# Editing a minibinder against a Nostocales serine protease

The starting design is a 78-residue minibinder built around β-strands, and it has no reliably predicted position on its target, a serine protease from Nostocales (possibly a single domain).

Target: MTHLFKKITCTALTTVTLTVAASAHLNSPVIAQNRGSTADILNAHNKYRKEVGVPPLTWSNTLANNAQQWANYLASQGGNLQHSQNTGQGENLWAGTAGYFSYTQMVDSWGSEKQYFVNGTFPNVSSTGNWYDVGHYTQIIWRKTTQVGCGIARGGGNDILVCRYSPPGNYMGQKVY

Starting design: MEIILKDAPLMLFEHYSGKTYAKLIVPLEDGSELVIRLRKNDDGTYDVLSSSEFDAEDFIVEKLGEPNTFILKKKEKK

All structures and binding verdicts here come from prediction, not measurement. Each step edits the parent, the best design so far.

## Step 1: I3A and E33D

Problem: Binder strand residues Ile3 and Glu33 have no dependable contacts. Which ranks higher, I3A with E33D or the parent?

Solution: The parent is predicted to bind more strongly. The variant also lacks a settled pose, so contacts cannot say why.

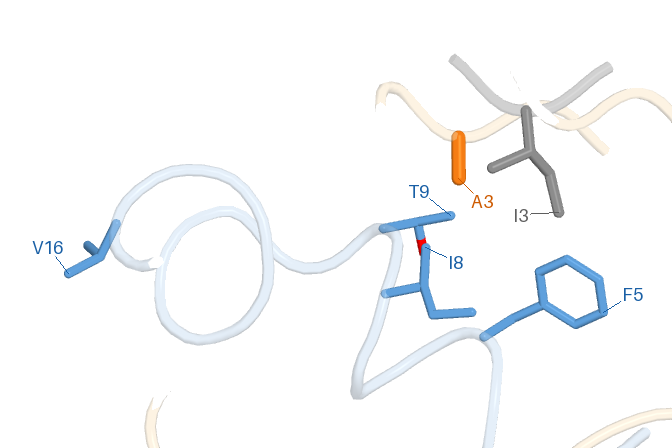
I3A near target Phe5 and Ile8, with the old side chain gray, the new one orange and target residues blue. Dashes in these pictures mark polar contacts in a single prediction; the text counts only contacts that most of the models share.

## Step 2: I4D and K6Y

Problem: Binder Ile4 and Lys6, in the first strand, have no known partners. Is I4D with K6Y an upgrade?

Solution: No, more of a predicted sidegrade. Docking remains uncertain, and the parent stays.

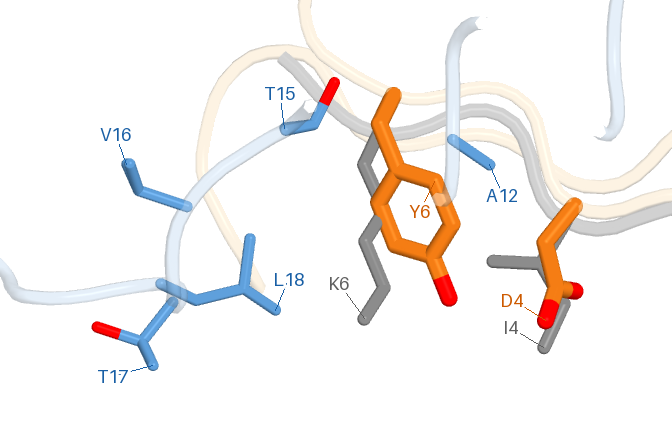
I4D and K6Y near target Thr15, Val16 and Leu18.

## Step 3: E2Y and Y16E

Problem: Binder Glu2, in the first strand, and Tyr16, in a loop, are likewise unplaced. Does E2Y with Y16E strengthen binding?

Solution: No, predicted binding weakens. No trustworthy pose emerges to explain it.

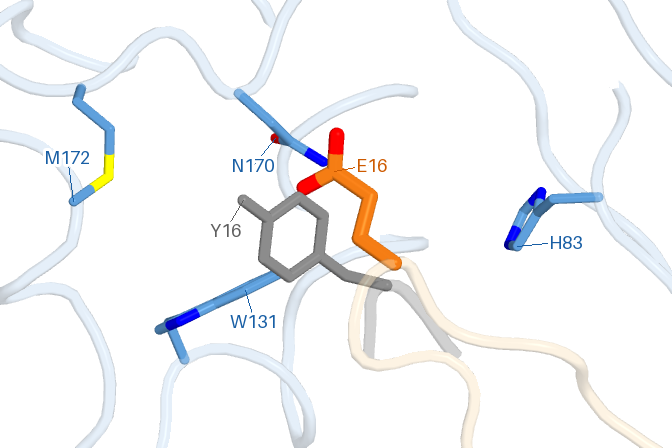
Y16E near target His83 and Trp131.

## Step 4: P9V and M11Q

Problem: Binder loop residue Pro9 and second-strand Met11 have no established contacts. How does P9V with M11Q rank against the parent?

Solution: The variant appears stronger in prediction and becomes the parent, now with a defined pose. Val9 rests against target Tyr100 and Phe101. Gln11 lies against target Trp94 and Phe101 and hydrogen-bonds to Ser109. Its amide may fix the binder's position in a way methionine cannot.

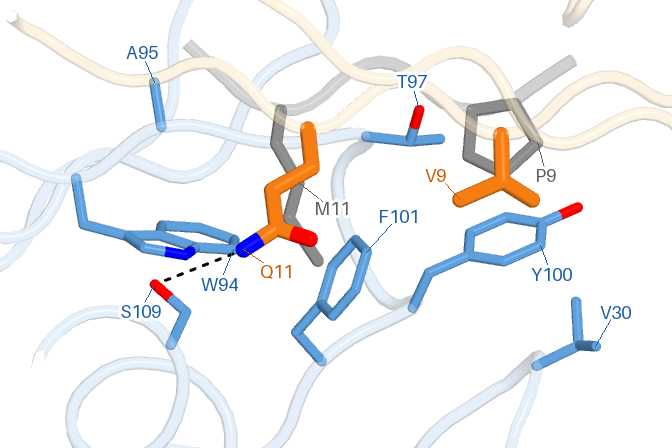
P9V and M11Q near target Trp94, Tyr100, Phe101 and Ser109.

## Step 5: V9F and S17N

Problem: Binder Val9 meets target Tyr100 and Phe101, while loop residue Ser17 meets target Tyr132. Is V9F with S17N an upgrade?

Solution: No, a large predicted downgrade. The pose becomes uncertain again. Both side chains grow, so either might crowd its aromatic neighbors.

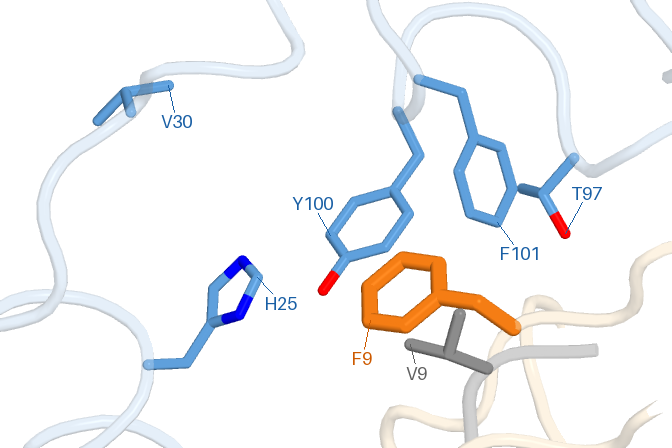
V9F near target Tyr100 and Phe101.

## Step 6: L12M and F13T

Problem: In the binder's second strand, Leu12 contacts target Leu81 and Ala95, pairing backbones with the latter. Phe13 grazes target Leu81 and Ser109. Does L12M with F13T strengthen binding?

Solution: Yes, stronger binding is predicted, and both edits stay. Met12 keeps the Ala95 interactions, while Thr13 brushes a wider patch including target Leu93, Trp94 and His136. Binder Glu14 gains a backbone hydrogen bond to target His83, and binder Glu29 reaches target Thr11. Smaller, strand-friendly threonine may let the strand settle closer.

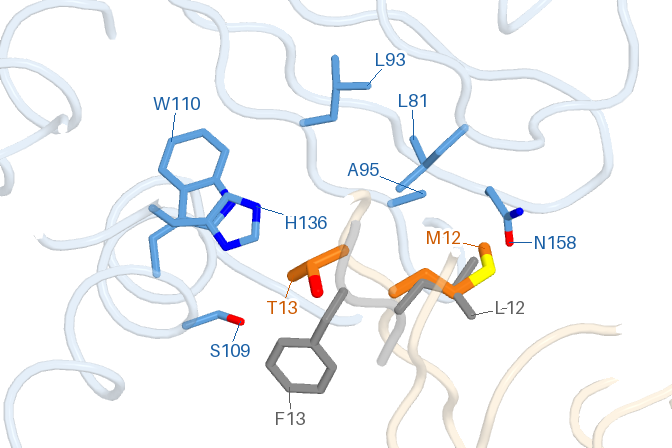
L12M and F13T near target Leu81, Leu93 and Ala95.

## Step 7: N68T and F70Y

Problem: Binder loop residue Asn68 skims target Thr97 and Tyr100, and strand residue Phe70 makes no lasting contact. Which ranks higher, N68T with F70Y or the parent?

Solution: The variant is predicted to be stronger and takes over. Contacts offer no explanation: Thr68 skims the same residues, Tyr70 stays off the interface, and binder Glu29 loses its packing against target Thr11.

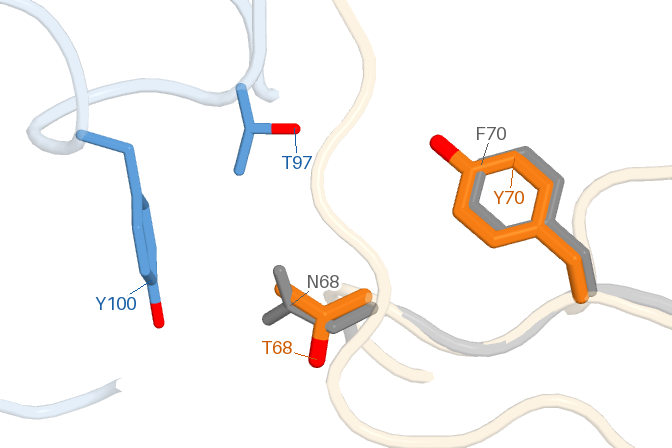
N68T and F70Y, with target Thr97 and Tyr100.

## Step 8: A8T and T68I

Problem: Binder loop residues Ala8 and Thr68 lightly touch target Thr97, and Thr68 also brushes Tyr100. Is A8T with T68I an upgrade?

Solution: No, a predicted downgrade. Both still graze Thr97, but Ile68 misses Tyr100. Binder His15 gains a hydrogen bond to target Tyr132's backbone, so the contacts leave the cause unclear.

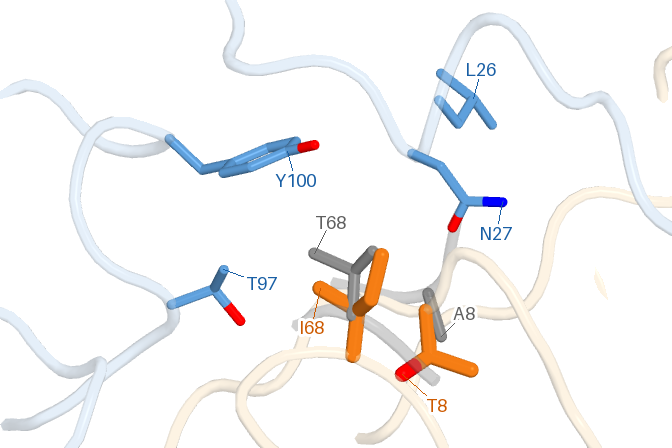
A8T and T68I near target Thr97 and Tyr100.

## Step 9: M12Y and E53P

Problem: Binder Met12 pairs with target Ala95, and loop residue Glu53 forms a salt bridge with target Lys7. Does M12Y with E53P strengthen binding?

Solution: No, predicted binding weakens sharply, and no reliable pose remains. Tyrosine may be too bulky for the strand pairing, while proline removes the charge and constrains the loop.

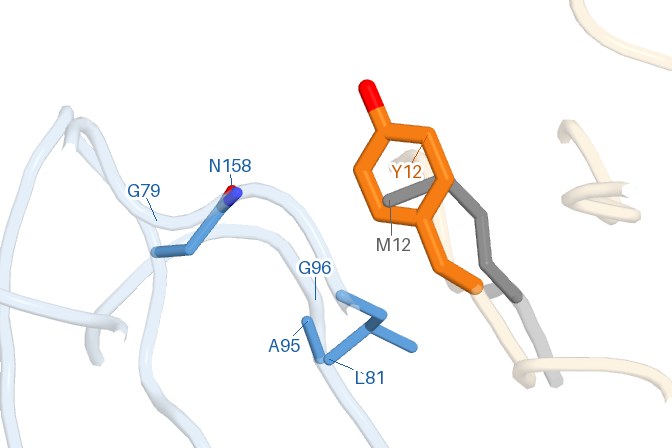
M12Y near target Leu81 and Ala95.

## Step 10: V9P

Problem: Binder Val9 lies against target Tyr100 and Phe101. How does V9P, which restores the starting residue, rank against the parent?

Solution: The variant is computed to be stronger and becomes the parent. Pro9 keeps both partners, and binder Ile25 now meets target Phe101. Proline probably stiffens the loop while fitting well against aromatic rings. This suggests that M11Q drove the gain in step 4.

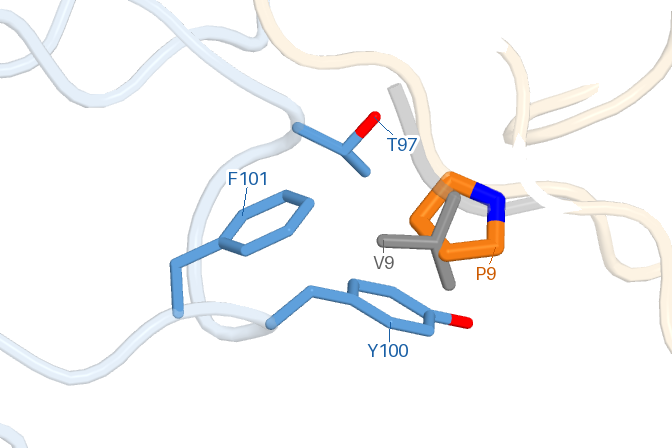
V9P near target Tyr100 and Phe101.

## Step 11: I3V and Y16H

Problem: Binder Ile3 contacts target Phe5 and Ile8. Binder Tyr16 sits against target Trp131 and Tyr132, hydrogen-bonding to Asn92 and the Glu91 backbone. Is I3V with Y16H an upgrade?

Solution: No, a steep predicted downgrade. The binder shifts, Val3 loses Phe5, and His16 keeps its aromatic neighbors but loses the hydrogen bonds. Both replacements may be too short. Step 3 also shortened these positions' counterpart at 16 to glutamate, with another edit alongside, and fared worse.

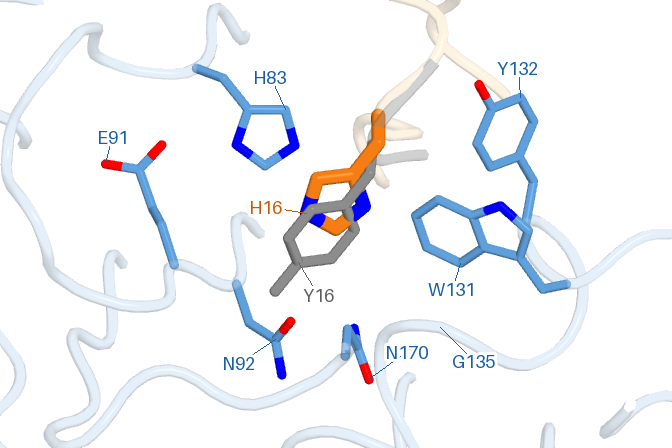
Y16H near target Glu91, Asn92, Trp131 and Tyr132.

## Step 12: E14D

Problem: Binder Glu14, in the second strand, lies against target Leu81, His83 and Leu93, with backbone hydrogen bonds to His83 and His136. Does E14D strengthen binding?

Solution: No, predicted binding falls steeply. Asp14 retains only Leu81 and His136, and binder His15 loses its backbone hydrogen bond to target His83. The charge is unchanged, so glutamate's extra methylene probably matters, supplying reach and packing surface.

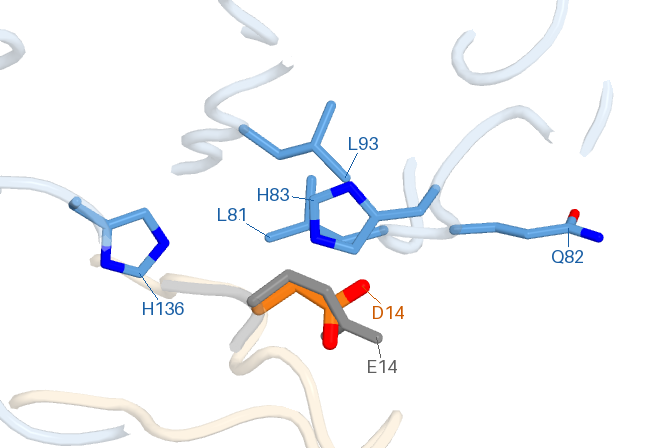
E14D near target Leu81, His83, Leu93 and His136.

## Step 13: E53K and F54W

Problem: Binder Glu53 touches target Leu4 and forms a salt bridge with Lys7. Its loop neighbor Phe54 contacts target Met1 and Leu4. Which ranks higher, E53K with F54W or the parent?

Solution: The parent is expected to bind more strongly. The pose moves, Lys53 finds no stable partner, and Trp54 meets target Ile8 instead. Repulsion from target Lys7 is a plausible cause, as is the larger ring.

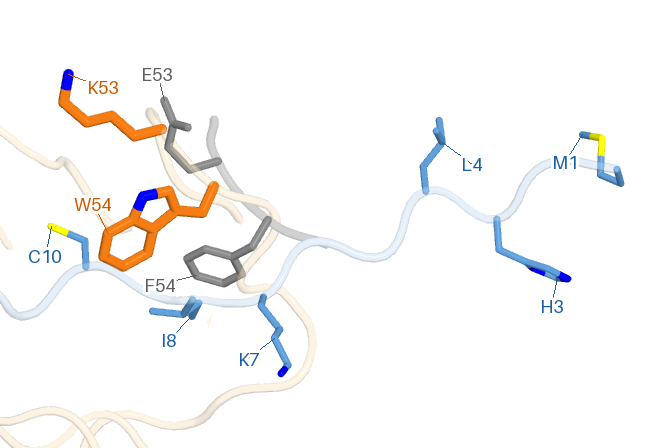
E53K and F54W near target Leu4, Lys7 and Ile8.

## Step 14: M12L and H15P

Problem: Binder Met12 pairs with target Ala95. Along the same strand, His15 contacts target Tyr132 and makes a backbone hydrogen bond to His83. Is M12L with H15P an upgrade?

Solution: No, a major predicted downgrade. Leu12 keeps the Ala95 pairing, but Pro15 trades its partners for target Leu81. The binder shifts, and Glu14's backbone hydrogen bonds give way to side-chain ones. Proline, which lacks a backbone NH and distorts strands, is the likelier cause.

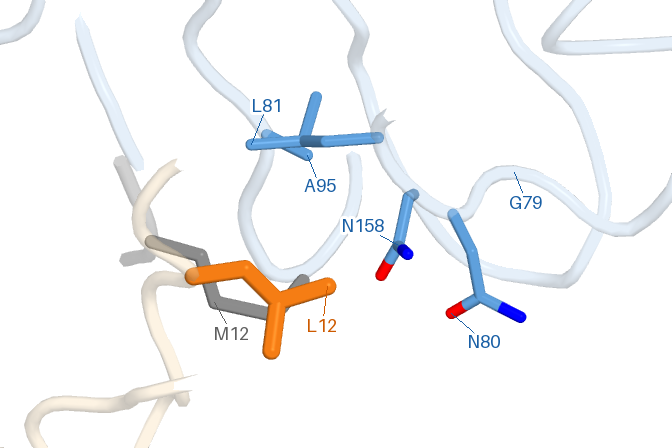
M12L near target Leu81 and Ala95.

## Step 15: D7N and E29R

Problem: In the binder's loops, Asp7 grazes target Thr15, while Glu29 contacts target Cys10 and makes a backbone hydrogen bond to Thr11. Does D7N with E29R strengthen binding?

Solution: Yes, stronger binding is predicted, and both edits stay. Asn7 has no persistent contact and Arg29 only brushes Cys10 and Thr11, but binder Leu34 now meets target Lys7 and Ile8. The benefit may be indirect, through repacking around that target helix.

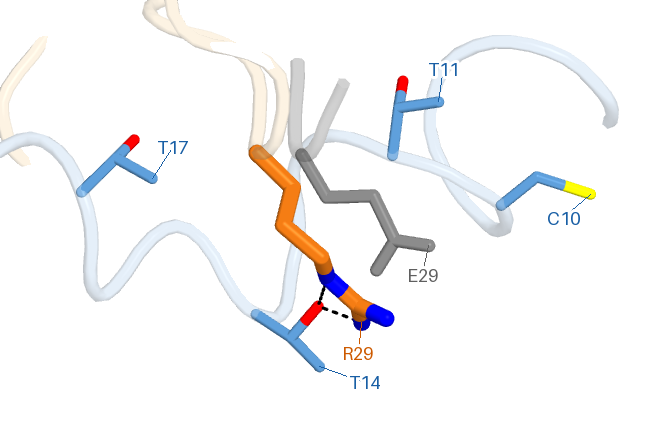
E29R near target Cys10 and Thr11.

## The resulting design

The best design carries D7N, M11Q, L12M, F13T, E29R, N68T and F70Y. Its interface is confidently modelled, and its predicted binding far exceeds that of the start.

Final design: MEIILKNAPLQMTEHYSGKTYAKLIVPLRDGSELVIRLRKNDDGTYDVLSSSEFDAEDFIVEKLGEPTTYILKKKEKK

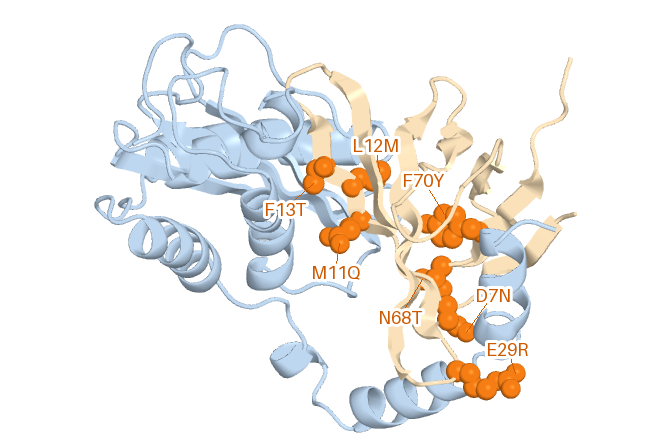
The final complex, with the target pale blue, the binder pale orange and side chains differing from the start as orange spheres.

## What this target wants

The predictions favor a binder strand whose backbone hydrogen-bonds to target Thr97, Ala95 and His83 through positions 10, 12, 14 and 15. Around it, they favor compact proline at 9 against target Tyr100 and Phe101, glutamine at 11 by target Trp94, flexible methionine at 12 and small threonine at 13. Position 14 suits glutamate's length, and 16 suits tyrosine, which both packs against target Trp131 and Tyr132 and reaches Glu91 and Asn92.

At the target's N-terminal helix, the models favor hydrophobic binder residues, including Ile3, Leu34, Phe54 and Phe59, against target Leu4, Phe5 and Ile8. An acidic residue at 53 complements target Lys7.

The clearest thing to avoid is shortening Glu14 to aspartate. Paired edits also count against bulky rings at 9 or 12, proline at 15, shorter side chains at 3 or 16 and losing the acid at 53, though none of these was tested alone.